User: The target is a bacterial rubredoxin-like domain-containing protein.
Target sequence: MKIFICKVCGHIAFNGAPNNCPVCGAPKSSFVQNDNIFKESAEKSKEASVKHIPAITVKKACGLIKEQTCTDVIVRIGATLHPMEEKHFITFLDGYVDYKYVERIHLSPAVQPAGCFHLKATGSKIQIIENCNVHGYWMAEAALS
Starting minibinder: GQEEEEFREELFRIYYQNFLELLEEALERRRRGEGGRAADEEELYAYYQLMKQAYPNQDFEEFDRFFAQ

Predicted starting complex, target first:
């Protein structure tokens, strides 16, 4: 799998750099290829794995939006809760349906390392990518059905 | 497709290796008499459950018995 990272906003694109970053609009030239970005994080900070691998819960019956099809993807970082501190925090959660970007939830030290994606689209799997400003990129996947 | 499955399997292998190393460190602490604290085992169990949820097609039978104790 080829992996491209936007230098401006940290967005990850799979298998090719897009003409424009779907998060920040930066041109294709802003992407840098690093196929080992998740491996580097996991190998450099083995003890960090328990606090960084996203924990995903998929709820098919959305309690908030009942008028339309809605799938809730509830995320916390990680199996043990990650700190949210000025110099050490989860900066965002990016959601992908079948490796296609759908949404970024921006995080700050003022909030918990968690979020919920309210999906309209159908697909087979959700991928959640998070970035820690100290420990790098971590990813998990779950079935949507 | 095939490429996505291979990527998922590679990521599982990396995270699984980290889990094994953390488990070995916990077992070594027990052998030295430093004790496995309940909190350390809870974290390892949470990690194990996360791995099972994220990678349901992988075989965890050996570890199911370990955590059932």
């Amino acid at each position: 799998m080829k992996i491209f990272i936007c230098k401006v906003c940290g967005h990850i694109a799979f298998n090719g750099a897009p003409n424009n970053c779907p998060v920040c609009g930066a041109p294709k030239s802003s992407f840098v290829q690093n196929d080992n970005i998740f491996k580097e994080s996991a190998e450099k900070s083995k003890e960090a794995s328990v606090k960084h691998i996203p924990a995903i819960t998929v709820k098919k019956a959305c309690g908030l939006i009942k008028e339309q099809t809605c799938t809730d993807v509830i995320v916390r970082i990680g199996a043990t809760l990650h700190p949210m501190e000025e110099k050490h925090f989860i900066t965002f959660l990016d959601g992908y349906v079948d490796y296609k970007y759908v949404e970024r939830i921006h995080l700050s030290p003022a909030v918990q390392p968690a979020g919920c994606f309210h999906l309209k689209a159908t697909g087979s799997k959700i991928q959640i990518i998070e970035n820690c400003n100290v420990h790098g990129y971590w990813m998990a996947e779950a079935a949507l059905s | 497709g095939q490429e996505e499955e291979e990527f998922r399997e590679e990521l599982f292998r990396i995270y699984y290796q980290n889990f094994l190393e953390l488990l070995e460190e916990a077992l070594e602490r027990r052998r030295r008499g430093e004790g496995g604290r309940a909190a350390d085992e809870e974290e390892l169990y949470a990690y194990y459950q996360l791995m099972k949820q994220a990678y349901p097609n992988q075989d965890f039978e050996e570890f199911d018995r370990f955590f059932a104790q």

Expert: Every structure and binding outcome here is computed, and none is measured.

User: Is a binder with serine in place of Glu3, leucine in place of Glu43 and isoleucine in place of Ala46 worth synthesizing for tighter binding?

Expert: No, it is predicted to bind far worse, so the starting design remains the incumbent. Originally, Glu43 and Ala46 rest against the target's Thr80 and Ala79, while Glu3 only grazes its Met1 and Asn15. The mutant cannot be placed reliably on the target, leaving no contacts to explain the loss.

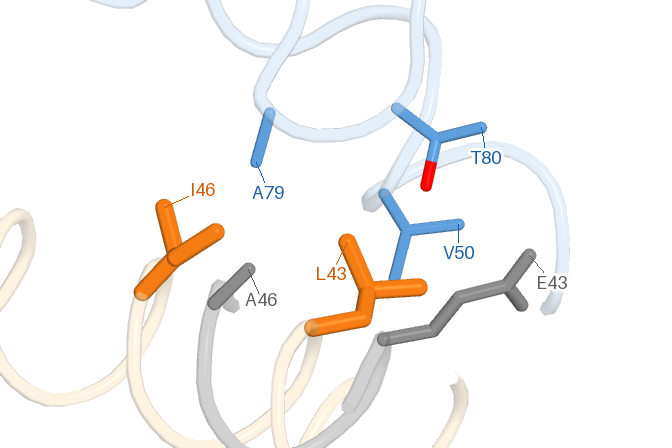
Leucine in place of Glu43 and isoleucine in place of Ala46 near target Val50, Ala79 and Thr80, with old side chains gray, new ones orange and target residues blue. Here and below, any dashes link polar atoms that lie close in one sampled model; a bond that most other predictions lack is treated as absent in the text.

User: Say what lysine in place of Glu25, aspartate in place of Glu43 and leucine in place of Tyr47 do to the interaction.

Expert: They tighten it greatly in the prediction, and this mutant becomes the incumbent. On the first helix, Glu25 faces a like charge in the target's Glu47, whereas Lys25 forms a salt bridge with it. On the second, the shorter Asp43 hydrogen-bonds to target Thr80 and touches Val50. Leu47 keeps tyrosine's contacts with target Ser49 and Val50 but gives up Ile53. Relieved repulsion and the new hydrogen bond plausibly help, though no substitution can be credited individually.

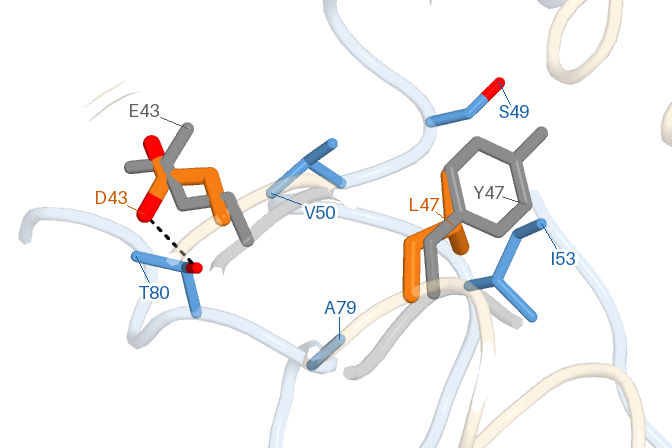
Leucine in place of Tyr47 and aspartate in place of Glu43, with target Ser49, Val50, Ile53 and Thr80.

User: With proline in place of Leu11, does the binder become less sticky?

Expert: Yes, it is predicted to be far less sticky, and the incumbent stays. Leu11 nestles against the target's Phe38 and Met139, while the mutant has no dependable bound arrangement. Proline lacks a backbone amide hydrogen, so it probably disrupts the first helix as well as removing that hydrophobic contact.

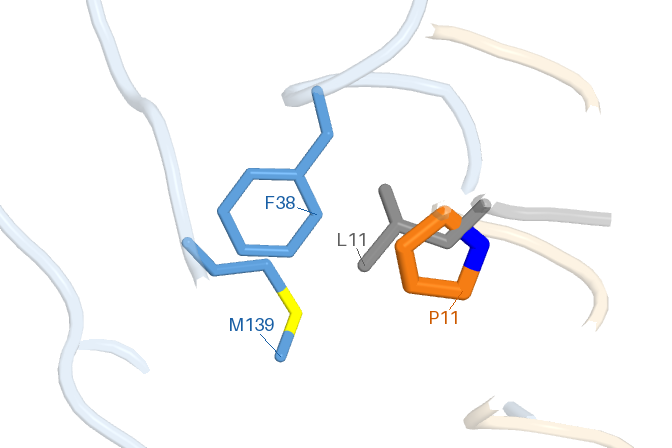
Proline in place of Leu11, with target Phe38 and Met139.

User: Do arginine in place of Lys25, arginine in place of Leu50 and glutamate in place of Ala54 improve or worsen binding?

Expert: They worsen predicted binding and are dropped. Arg25 preserves the salt bridge to target Glu47. Arg50, however, keeps only Ala55 from leucine's patch of target Ile53, Ala55 and Ala79, and Glu54 merely skims the surface near target Glu141. The binder's Gln53 also loses its hydrogen bond to the backbone of target Ile56. A charge on that nonpolar patch may be costly, but the effects cannot be separated.

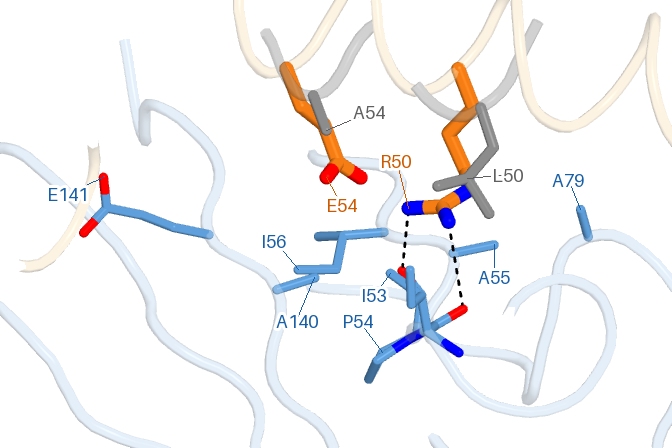
Arginine in place of Leu50 and glutamate in place of Ala54, with target Ile53, Ala55, Ala79 and Glu141.

User: Give a verdict on serine in place of Ala54: tighter, looser or the same?

Expert: The same, by prediction, so alanine stays. Both small side chains hardly reach the target's Glu141, and the added hydroxyl finds no partner there.

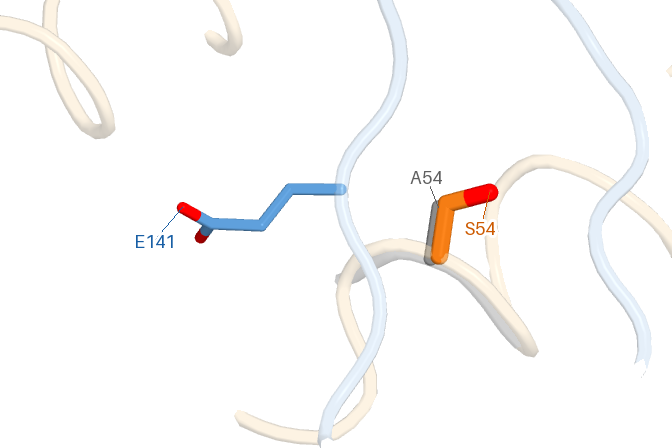
Serine in place of Ala54, with target Glu141.

User: Is the mutant with serine in place of Leu50 worth making?

Expert: No, it is expected to bind worse than the incumbent. Serine loses the target's Ile53 and only brushes Ala55 and Ala79. The binder's Phe19 and Met51 pick up contact with Ile53, apparently without making up the loss. This lone substitution suggests that leucine's nonpolar bulk matters here.

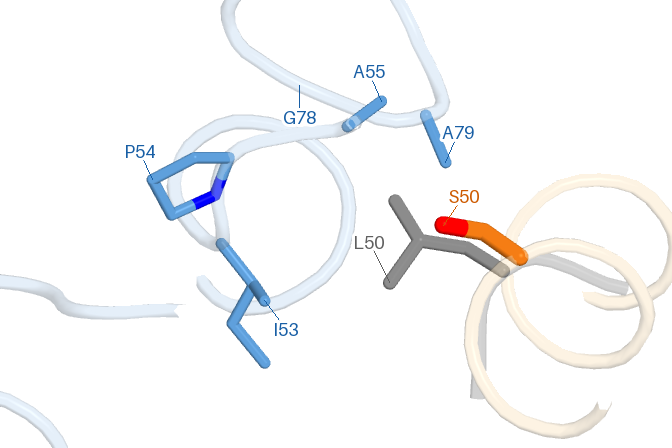
Serine in place of Leu50, with target Ile53, Ala55 and Ala79.

User: What does glutamine in place of Arg8 do to the interaction?

Expert: Nothing notable; the modelled interaction holds, and Arg8 is retained. Arginine forms a salt bridge with the target's Glu141 but sits near the positive Lys125. Glutamine gives up both the attraction and the repulsion, still touches Glu141 and hydrogen-bonds to target Tyr99. These changes may roughly cancel.

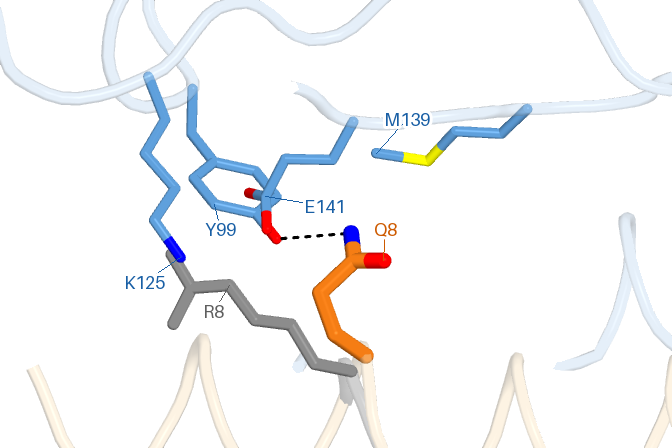
Glutamine in place of Arg8, with target Tyr99, Lys125 and Glu141.

User: Does methionine in place of Leu11 make the binder less sticky?

Expert: No, it is predicted to be about equally sticky, so leucine stays. Methionine lies against the same target residues, Phe38 and Met139. Like leucine, it is hydrophobic and comfortable in a helix, which seems to be what this position needs.

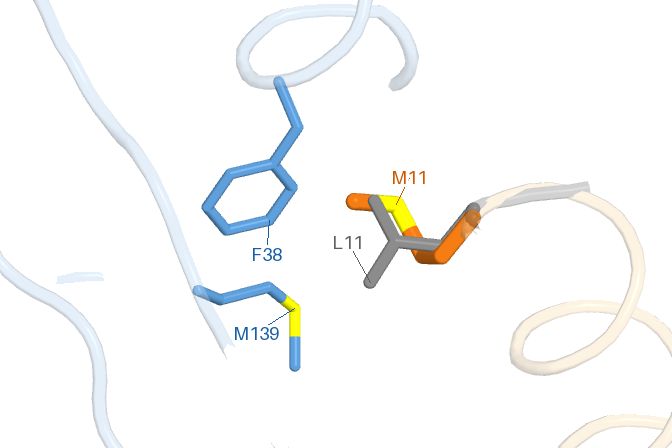
Methionine in place of Leu11, with target Phe38 and Met139.

User: Can you tell me whether glutamine in place of Glu9 improves or worsens binding?

Expert: Neither; the prediction looks neutral, and the incumbent is unchanged. Neither side chain makes lasting contact with the target, so removing this charge probably matters little to the interface.

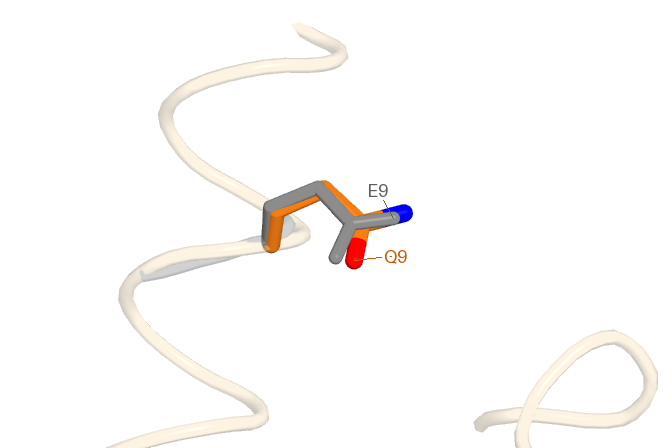
Glutamine in place of Glu9, with no target residue close enough to draw.

User: What is the verdict on histidine in place of Phe7, glutamate in place of Asp43 and lysine in place of Leu47?

Expert: Far looser, as predicted, and none is kept. In the incumbent, Phe7 fills a hydrophobic site formed by the target's Met1, Ile3, Phe14, Phe38, Tyr99 and Met139. Asp43 hydrogen-bonds to target Thr80, and Leu47 covers Ser49 and Val50. The mutant yields no trustworthy complex. The more polar histidine may suit that oily site poorly, though the other substitutions could contribute.

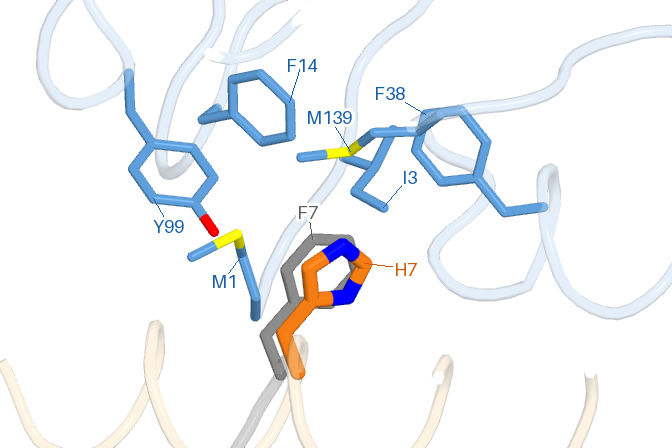
Histidine in place of Phe7, with target Met1, Ile3, Phe14, Phe38, Tyr99 and Met139.

User: Would lysine in place of Glu3, tryptophan in place of Phe7 and lysine in place of Leu47 be worth synthesizing?

Expert: No, predicted binding is far worse, and the incumbent stands. Lys3 has no stable target contact. Trp7 loses the target's Ile3 and Tyr99, suggesting that the larger ring seats differently. Lys47 trades target Ser49 for Ala79 and a hydrogen bond to Thr80. Elsewhere, binder Glu10 gains a salt bridge to target Lys39, but binder Glu21 and Leu22 stop packing against target Lys46 and Glu47. No single cause is isolated.

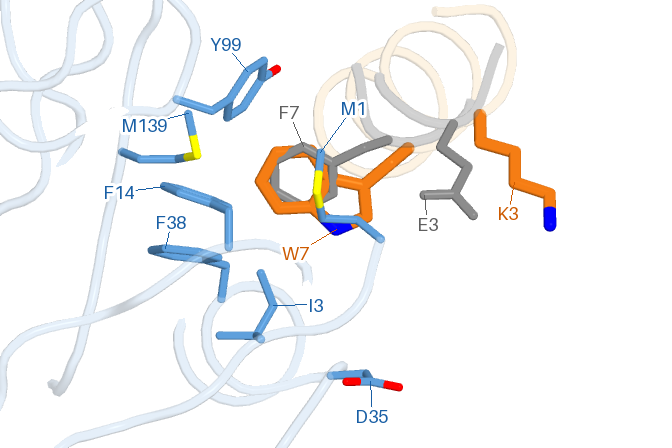
Tryptophan in place of Phe7 and lysine in place of Glu3, with target Met1, Ile3, Phe14, Phe38 and Tyr99.

User: Say what phenylalanine in place of Leu22, tyrosine in place of Leu47 and phenylalanine in place of Leu50 do to the interaction.

Expert: They loosen the computed interaction greatly, so the leucines stay. Phe22 shifts from the target's Glu47 to Val50, and Phe50 exchanges target Ile53 for Pro54. Tyr47 hydrogen-bonds to target Thr80 and the Val50 backbone, but binder Ala46 loses target Ala79. The bulky rings together may disturb how the helices sit, outweighing the new hydrogen bonds.

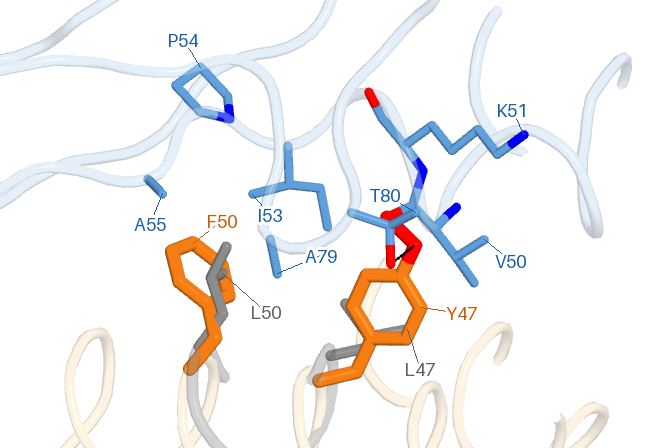
Phenylalanine in place of Leu50 and tyrosine in place of Leu47, with target Val50, Ile53, Pro54, Ala79 and Thr80.

User: With isoleucine in place of Glu3, is the binder less sticky?

Expert: No, its predicted stickiness is about the same, and Glu3 remains. Isoleucine settles against the target's Met1, which glutamate only grazes, but binder Glu4 loses its own contact with Met1. One contact seems simply to replace another.

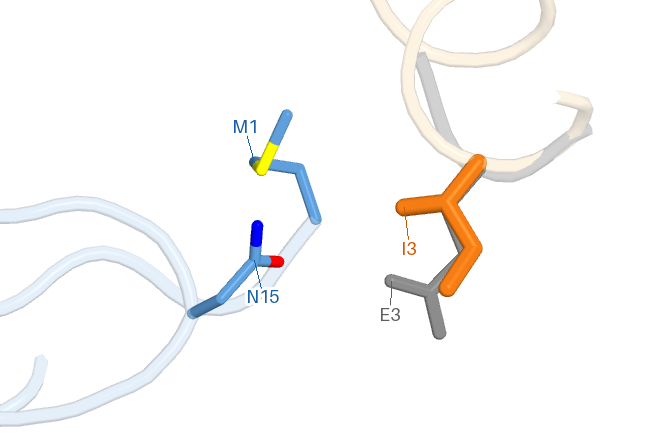
Isoleucine in place of Glu3, with target Met1 and Asn15.

User: Do lysine in place of Glu3, phenylalanine in place of Leu22 and isoleucine in place of Leu50 improve or worsen binding?

Expert: They worsen it in the prediction and are not carried forward. Lys3 scarcely meets the target's Met1, and Phe22 again leaves target Glu47 for Val50. Ile50 keeps target Ala55 and Ala79 but misses Ile53. Shape may therefore matter alongside hydrophobicity at position 50, although isoleucine is not tested alone.

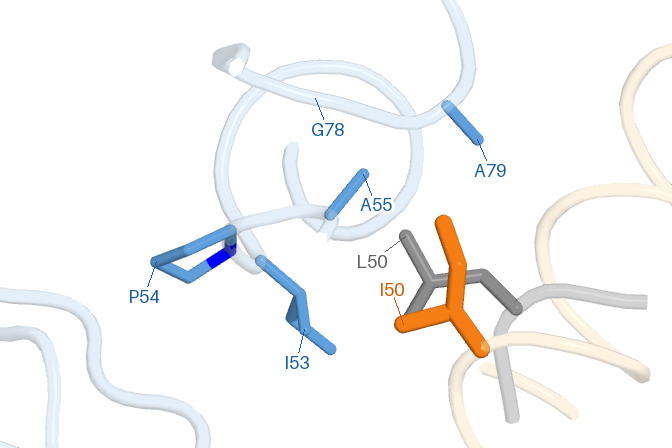
Isoleucine in place of Leu50, with target Ile53, Ala55 and Ala79.

User: Tighter, looser or the same with tryptophan in place of Glu4, leucine in place of Arg8 and isoleucine in place of Leu50?

Expert: Far looser, by prediction, so the incumbent holds. Trp4 adds target Phe14 to glutamate's contacts with Met1 and Tyr99. Leu8 gives up the salt bridge to target Glu141 and lies against Tyr99 and Met139, while binder Phe7 loses Tyr99. Ile50 again misses target Ile53. The new hydrophobic groups may crowd Phe7; the lost salt bridge alone is an unlikely explanation, since glutamine at position 8 is tolerated.

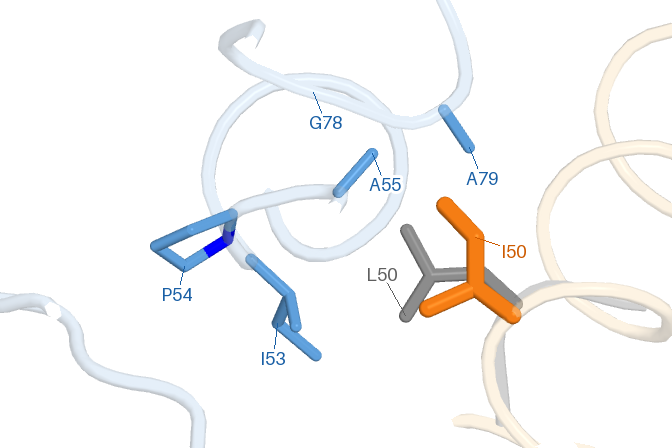
Isoleucine in place of Leu50, shown beside target Ile53, Pro54, Ala55 and Ala79.

User: Is the mutant with leucine in place of Ala54 worth synthesizing?

Expert: Yes, likely worth it: predicted binding improves, and it becomes the incumbent. Alanine hardly reaches the target's Glu141, whereas leucine extends from the second helix to pack against target Ala140. Nonpolar reach probably explains the gain, since neither serine nor glutamate makes firm contact from here.

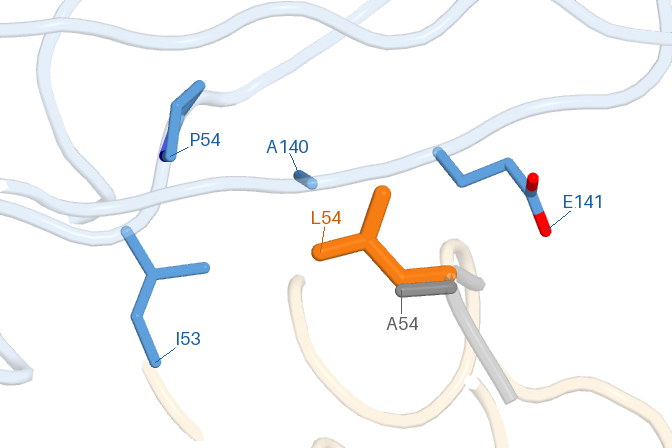
Leucine in place of Ala54, with target Ile53, Pro54, Ala140 and Glu141.

User: Which design is best overall, and what does this target want from a binder?

Expert: The best carries Lys25, Asp43, Leu47 and Leu54. It is predicted to bind far better than the starting design, with a confidently modelled interface.
Final sequence: GQEEEEFREELFRIYYQNFLELLEKALERRRRGEGGRAADEEDLYALYQLMKQLYPNQDFEEFDRFFAQ

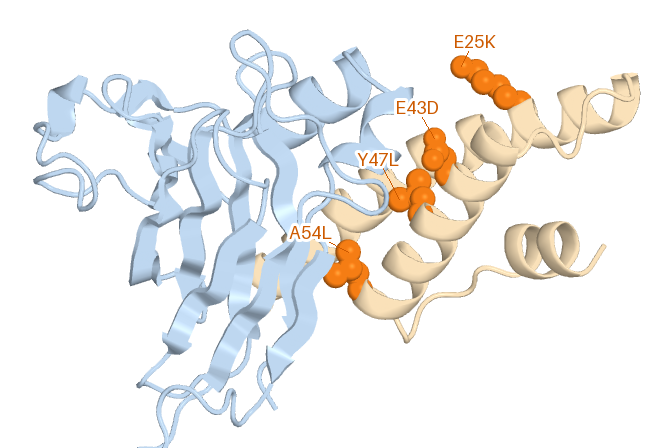
The final complex, with the target pale blue, the binder pale orange and side chains that differ from the start as orange spheres.

On the binder's first helix, the predictions favor phenylalanine at position 7, in the hydrophobic site around target Phe14 and Phe38, and leucine or methionine at 11. Tyr15 and Asn18 hydrogen-bond to the target backbone, and Glu21 pairs with target Lys46, though none of these is varied. Position 8 accepts arginine or glutamine, and positions 3 and 9 tolerate the single changes tried.

The predictions also favor, as a set, a positive charge at 25 facing target Glu47, aspartate at 43 beside target Thr80, and leucine at 47 against target Val50. The second helix further benefits from leucine at 50, spanning target Ile53, Ala55 and Ala79, and leucine at 54, reaching target Ala140.

They argue against proline at 11 and serine at 50. On the weaker evidence of combined substitutions, they also disfavor other replacements for Leu50, other rings at 7, lysine at 47, phenylalanine at 22 and added hydrophobic bulk at 4 and 8.